Mutating a nanobody against a MarR family transcriptional regulator

The surface that this nanobody covers on its target, a MarR family transcriptional regulator from Enterobacterales, has two parts. One is a helix whose exposed hydrophobic side chains lie between positively charged ones. The other is a largely nonpolar patch formed by strands and loops. All structures and binding effects described here are computed predictions, and none is an experimental result.

Target sequence: MKALIGVMNEELIRKRILAIAKGEYKPQPDEPRVWFTSMIALAQVLSENNIDLLRMMDEQKPETMTELADLSGRKLSNLSATLKTLNRHGFVRLEKNGKNVKPIALFTDFEIKIEQDITERIMKACSKGNKAA

Starting nanobody sequence: QVQLVESGGALVQPGGSLRLSCAASGFPLRDYLMSWYRQAPGKEREWVAAILDGGGDPSYEDSVKGRFTISRDDARNTVYLQMNSLKPEDTAVYYCARLDLNFFGTNFYWGQGTQVTVSS

In silico complex, binder last:
């Protein structure tokens, strides 16, 4: 499953989410719903190693954090921190199963967009103070 | 399970003050933009105030600027709306909301609302 990711500066991301909350902006179907403040910020979350981890999770379908640690060769504490970060950004779901947690990759493929027309839509909505329907 | 419970609504005289609370459960409040909305009888629900995750400046609808203050206590998982200098036109059901922007959609999670009545 492919994730559609946007990159634009923090100020614009903040304007976008506030405009949505106010009802002044409605995201179009072609827009990313998840946004990062920079390519560097995105790469720190979607490193090559973390993309490999997501693909391993999708292929091997480990039932527990300990099983994933064994499969990936990662220390459990580092793995837990990584999965918490991936979960916060929506790339992983963590399912509680009794006392265990099952880590589930939600995406294995990624499309990254940096689009001036989306930026212009946001600025137009914010400058006019339009009320969305 | 995501749950938002508003409280603090009351009948108050013009010029009075109220503090609304929104207790969140089932998620860590610190990760989310939180908002207050209100709905007067016969009107559509309107945005009142928002507070960003990560400590950004609050935002307010023009008619409440200077009178209302939104705040958050992430340790107690609670959002507040301090309402001062209340006017009859502030009469509404006040709702707390969590805005979700994730890969699967734009979703609002609403509380049940709390009634604020400003009347002599």

In the starting design, binder Leu33, Leu99 and Leu101 together cover Ile17, Ile20 and Ala21 of the target helix. From CDR2, Leu52 meets target Arg14 and Ser59 meets target Leu18. In the binder framework, Trp47 rests against target Lys22, and Tyr37 hydrogen bonds to the backbone of target Ala21. CDR3 reaches the patch, where Phe103 lies among target Ala3, Ile5, Val34, Gly90, Phe91 and Phe107, and Phe104 lies against target Leu106 and Phe107. Each variant is made from, and compared with, the working design, meaning the best design up to that point.

Mutating aspartate 57 to isoleucine and glycine 105 to glutamine likely makes the nanobody a looser binder. Position 57, in CDR2, has no stable contact before or after, and position 105, in CDR3, only grazes target Arg33. Elsewhere, binder Asp53 gains a salt bridge to target Arg14, but binder Leu52 leaves that arginine and binder Phe103 loses target Ala3 and Ile5. These indirect losses may explain the result, though neither mutation can be singled out.

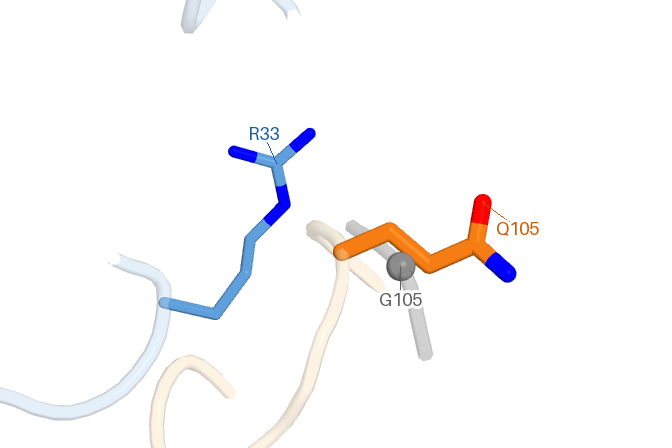
Glycine 105 to glutamine beside target Arg33, with the old side chain gray, the new one orange and target residues blue. In every panel, a dashed line is a polar contact in that particular model; some don't hold up in repeat predictions, and the text doesn't count them.

For the asparagine 102 to tyrosine variant, binding probably deteriorates. The CDR3 asparagine brushes target Arg33 and Val34, and the tyrosine makes equally faint contact with target Arg33 and His89. Its neighbor Phe103 loses target Ala3, Ile5 and Val34, so the ring appears to disturb the loop while adding little itself.

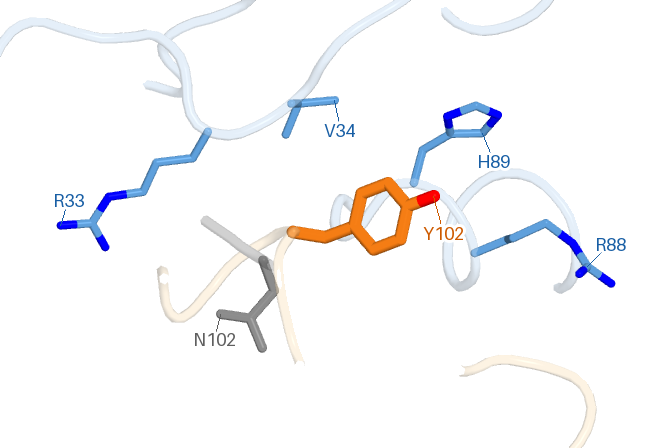
Asparagine 102 to tyrosine, with target Arg33, Val34, Arg88 and His89.

With asparagine 102 to phenylalanine, the prediction is weakened binding. The ring skims target Arg33, Trp35 and His89, and the nanobody shifts on the surface. Binder Asp53 pairs with target Arg14, but binder Phe103 loses target Ala3, Ile5 and Phe91. Since phenylalanine lacks the tyrosine hydroxyl, their shared bulk is the likelier problem.

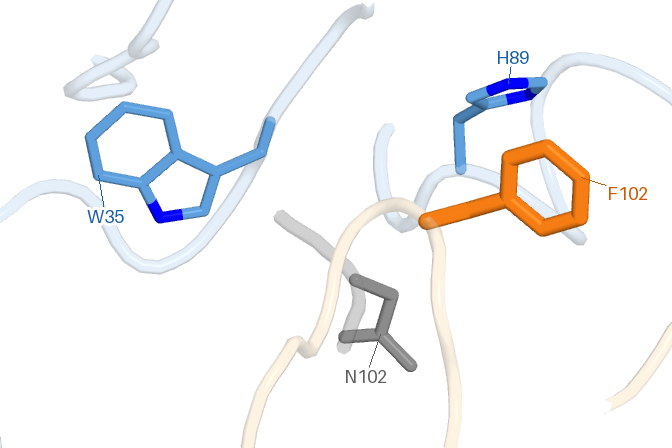
Asparagine 102 to phenylalanine near target Trp35 and His89, with the old binder superimposed on the new placement.

Combining glycine 56 to tryptophan with phenylalanine 103 to leucine leaves predicted affinity about level. In CDR2, the glycine hardly reaches target Arg14, whereas the tryptophan lies across target Glu10, Glu11 and Arg14, and binder Asp53 gains its salt bridge. The smaller leucine keeps target Ala3, Val34, Phe91 and Phe107 but gives up Ile5 and Gly90. A gain may offset a loss, or both mutations may matter little. Neither is kept.

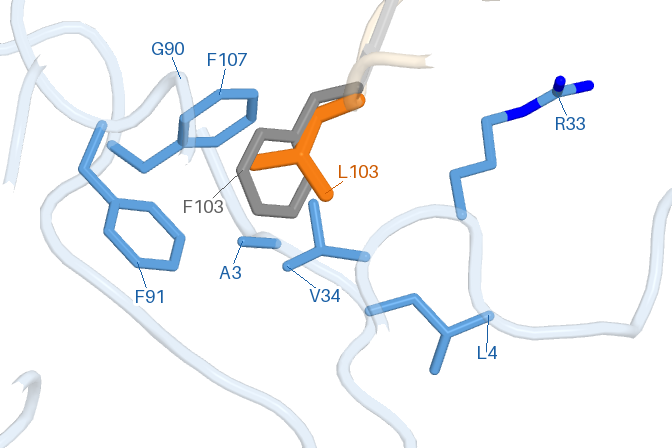
Phenylalanine 103 to leucine among target Ala3, Val34, Gly90, Phe91 and Phe107.

Leucine 52 to aspartate, together with glycine 105 to glutamine, probably leaves the nanobody binding far less tightly. Binder Asp52 and Asp53 form salt bridges with target Arg14, and the backbone of binder Gln105 hydrogen bonds to that of target Arg33. However, the nanobody moves, and its Leu33, Leu101 and Phe103 lose target Ile17, Ile20 and Ala3, respectively. Exposed polar bonds must compete with water, and here they seem a poor exchange for hydrophobic packing.

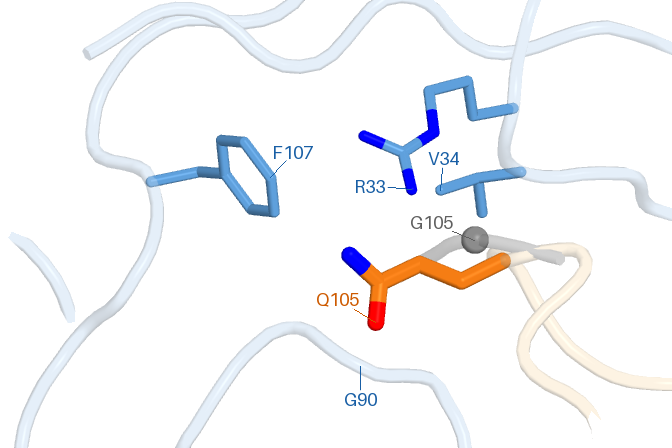
Glycine 105 to glutamine near target Arg33, Val34, Gly90 and Phe107, with the old binder superimposed on the new placement.

With leucine 101 to tryptophan introduced, the computed affinity falls. The CDR3 leucine fits against target Ile17 and Ile20, while the tryptophan keeps Ile17 and trades Ile20 for target Ile13 and Trp35. Binder Phe103 also loses target Ala3, Ile5 and Val34. The broad, rigid indole may suit this site less well than a compact aliphatic group.

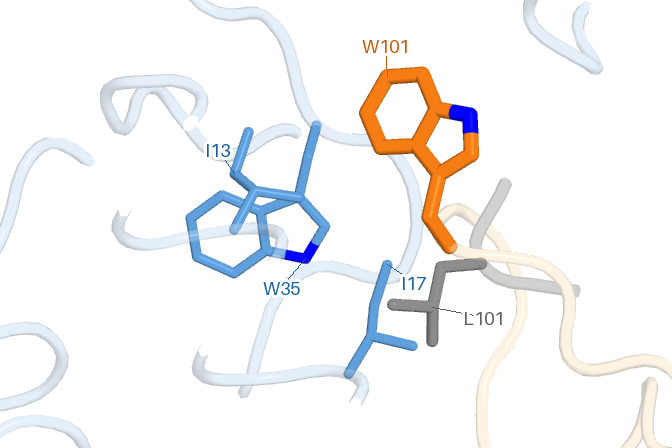
Leucine 101 to tryptophan near target Ile13, Ile17 and Trp35, with the old binder superimposed on the new placement.

Pairing serine 59 to tryptophan with leucine 101 to tryptophan likely makes a far looser binder than the working design. Binder Trp59 retains target Leu18 and adds Arg14, and binder Trp47 also reaches Leu18. Binder Trp101 touches target Ile17 and Trp35, again without Ile20. That loss is common to both Trp101 variants, but the contacts do not explain the size of this drop.

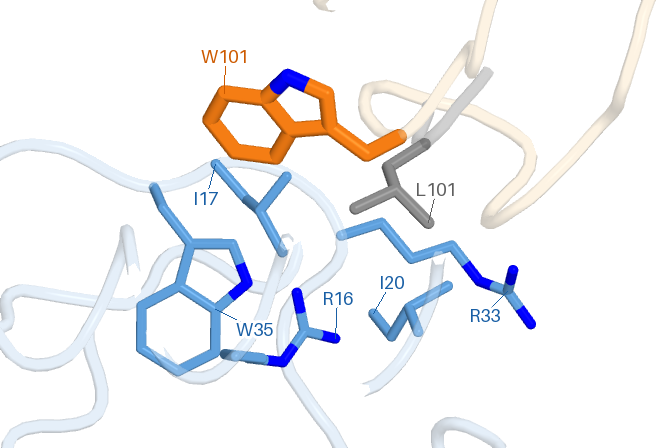
Leucine 101 to tryptophan, with target Arg16, Ile17, Ile20, Arg33 and Trp35.

For the arginine 30 to serine variant, binding probably stays much the same. Neither residue holds a steady contact from this CDR1 position. The salt bridge between binder Asp53 and target Arg14 reappears without evident benefit, and the starting sequence remains the working design.

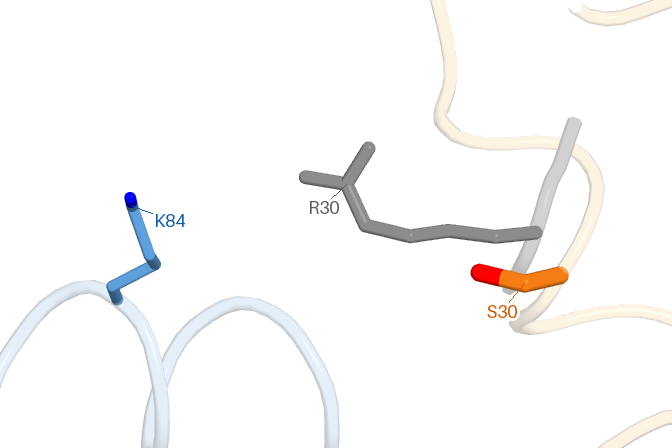
Arginine 30 to serine, with target Lys84.

With leucine 52 to phenylalanine and threonine 106 to proline, the prediction is improved binding. The phenylalanine keeps target Arg14 and extends to Ile17. In CDR3, the threonine only brushes target Ile20 and Arg33, whereas the proline sits against Ile20 and may also stiffen the loop. Both add nonpolar contact with the helix, a plausible source of the gain, although their shares cannot be separated. Both enter the working design.

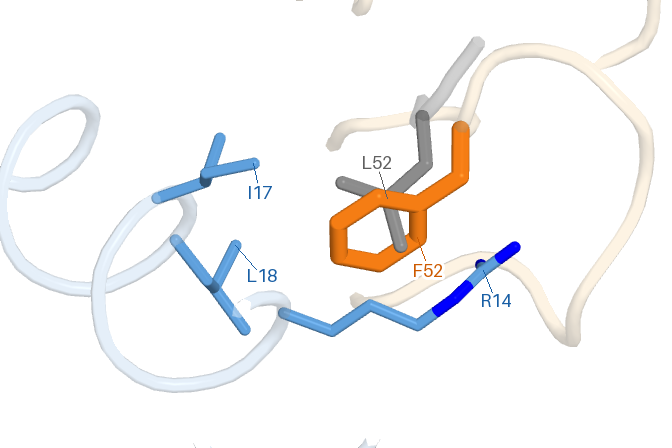
Leucine 52 to phenylalanine, with target Arg14, Ile17 and Leu18.

Combining serine 59 to methionine with asparagine 102 to glutamate sends predicted affinity sharply down. The methionine touches target Leu18, as the serine does. The glutamate loses a faint contact with target Val34 and stays near Arg33 without forming a salt bridge. An unpaired charge at the interface could be costly, but these small changes in contact leave so large a loss unexplained.

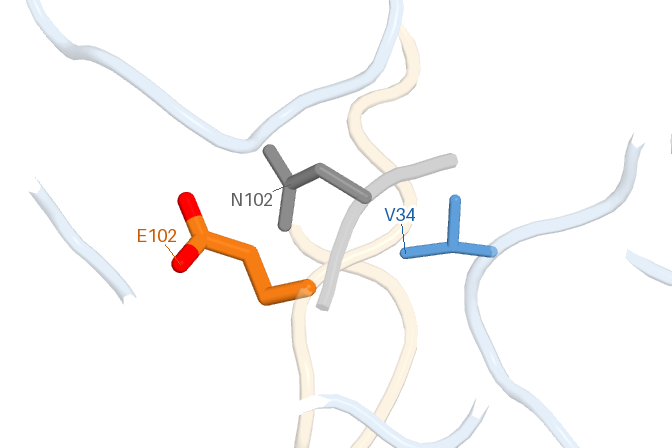
Asparagine 102 to glutamate, with target Val34.

Leucine 33 to isoleucine, together with serine 59 to methionine, probably leaves the nanobody binding about as tightly. Position 33, in CDR1, still meets target Ile17, position 59 still meets target Leu18, and binder Asp57 gains a backbone hydrogen bond to target Arg14. The pair is not kept, but the apparent tolerance of Met59 points to Glu102 as the main liability in the preceding variant.

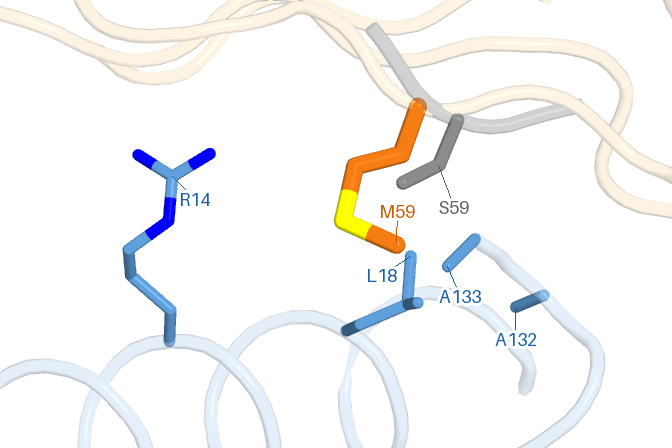
Serine 59 to methionine, with target Arg14, Leu18, Ala132 and Ala133.

With arginine 30 to serine and proline 58 to threonine introduced, the computed affinity rises. Neither position has a lasting target contact before or after. Binder Leu99 regains target Ile17, a contact also seen in the starting design. Because Ser30 alone made little difference earlier, removing the proline may be what helps, perhaps by relaxing CDR2, but the contacts do not establish this. Both mutations are carried forward.

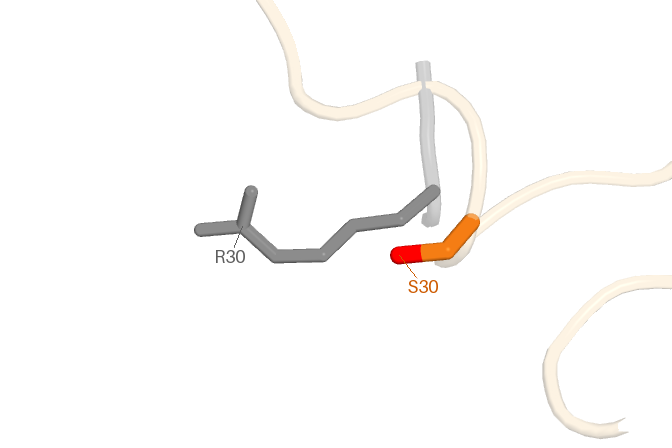
Arginine 30 to serine, with no target residue near enough to be drawn.

Mutating serine 35 to tyrosine and asparagine 102 to isoleucine likely gives a looser binder. In CDR1, the tyrosine turns a marginal contact with target Ala21 into a firm one, while the isoleucine settles against target Gly90. The nanobody repositions, so that its Phe103 gains target Leu106, its Trp47 loses target Leu18 and Ala21, and its Asp57 loses target Arg14. The local gains seem to cost it its fit along the helix.

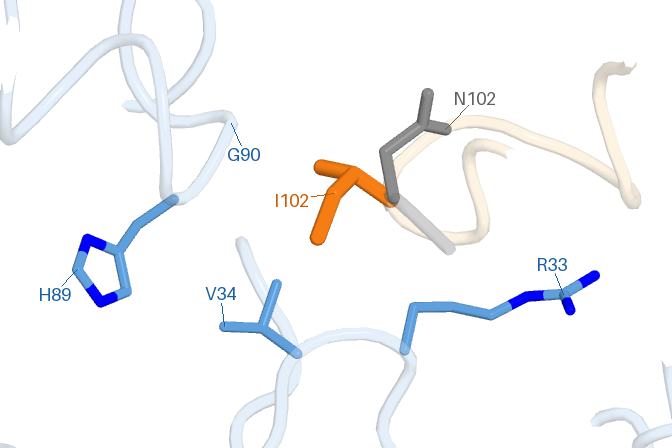
Asparagine 102 to isoleucine near target Arg33, Val34, His89 and Gly90, with the old binder superimposed on the new placement.

For glycine 55 to aspartate, predicted affinity is essentially flat. The CDR2 glycine has no stable contact, and the aspartate forms a salt bridge with target Arg14. Binder Asp57 meanwhile comes away from that arginine, so one partner may simply replace another. The mutation is not retained.

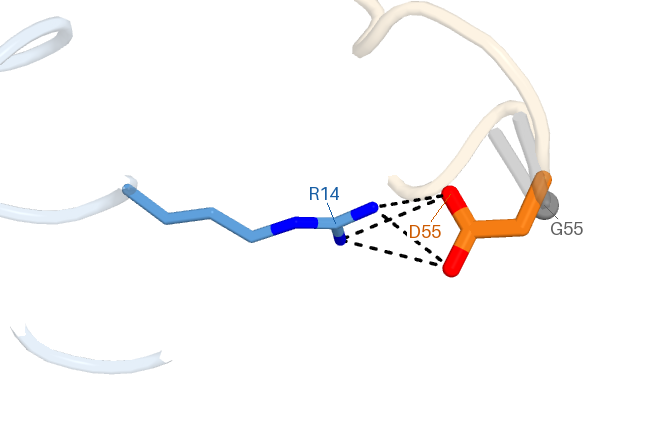
Glycine 55 to aspartate, with target Arg14.

With phenylalanine 103 to methionine, binding is expected to improve over the working design. The methionine keeps target Ala3, Val34, Gly90, Phe91 and Phe107, exchanges Ile5 for Arg33, and forms a hydrogen bond from its backbone to that of target His89. Binder Tyr32, Asn102 and Phe104 gain contacts with target Arg88, His89 and Gly90, respectively. A flexible, unbranched side chain may fill the patch while letting the loop settle closer, an effect not seen in the variant with branched leucine here. The mutation is kept.

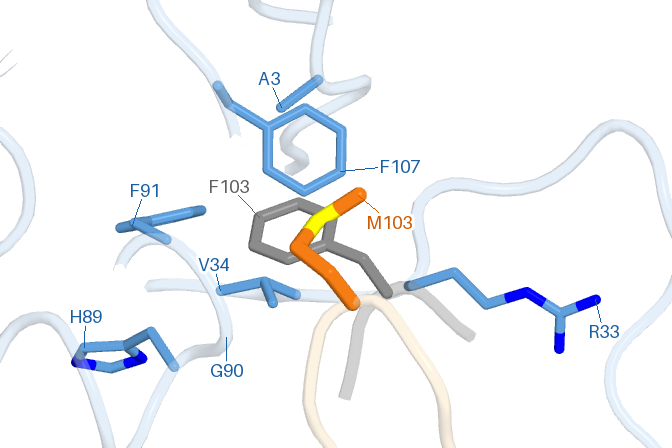
Phenylalanine 103 to methionine among target Ala3, Arg33, Val34, His89, Gly90, Phe91 and Phe107.

The best design overall thus carries arginine 30 to serine, leucine 52 to phenylalanine, proline 58 to threonine, phenylalanine 103 to methionine and threonine 106 to proline. It is predicted to bind far better than the starting nanobody, and its interface is modeled with confidence.

Final sequence: QVQLVESGGALVQPGGSLRLSCAASGFPLSDYLMSWYRQAPGKEREWVAAIFDGGGDTSYEDSVKGRFTISRDDARNTVYLQMNSLKPEDTAVYYCARLDLNMFGPNFYWGQGTQVTVSS

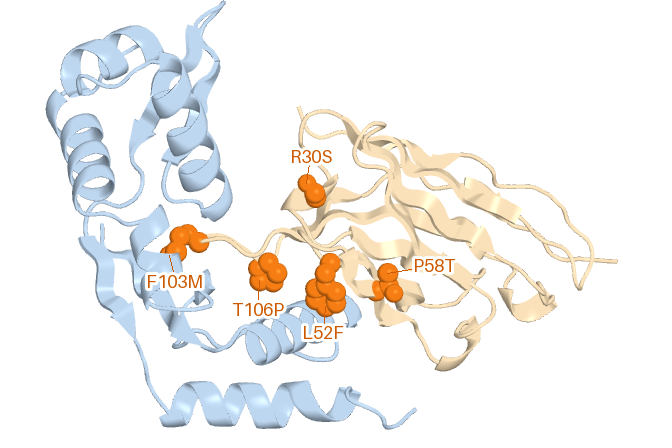
The final complex, with the target pale blue, the binder pale orange and side chains that differ from the start as orange spheres.

Against this target, the predictions favor close hydrophobic coverage of the helix at Ile17, Leu18, Ile20 and Ala21. The binder supplies it with aliphatic side chains at 33, 99 and 101, aromatic rings at 47, 52 and 108, and proline at 106, while Tyr37 hydrogen bonds to the helix backbone. On the neighboring patch, they favor flexible, nonpolar methionine at binder position 103 beside Phe104, the only improvement traced to a single mutation. Charged contacts flank this core, with binder Asp31 paired to target Arg88 and binder Asp57 to target Arg14. Binder Ser30 and Thr58 are favored as a pair without steadily touching the target.

The predictions argue against tryptophan at binder position 101 and against replacing Asn102, since every variant with an aromatic, branched or acidic residue there fares worse. Both variants with Gln105 also fare worse, though each carries another mutation. Extra salt bridges to target Arg14 bring no predicted gain. Above all, the models disfavor new contacts that come at the cost of the packing along the target helix or that pull binder position 103 away from target Ala3.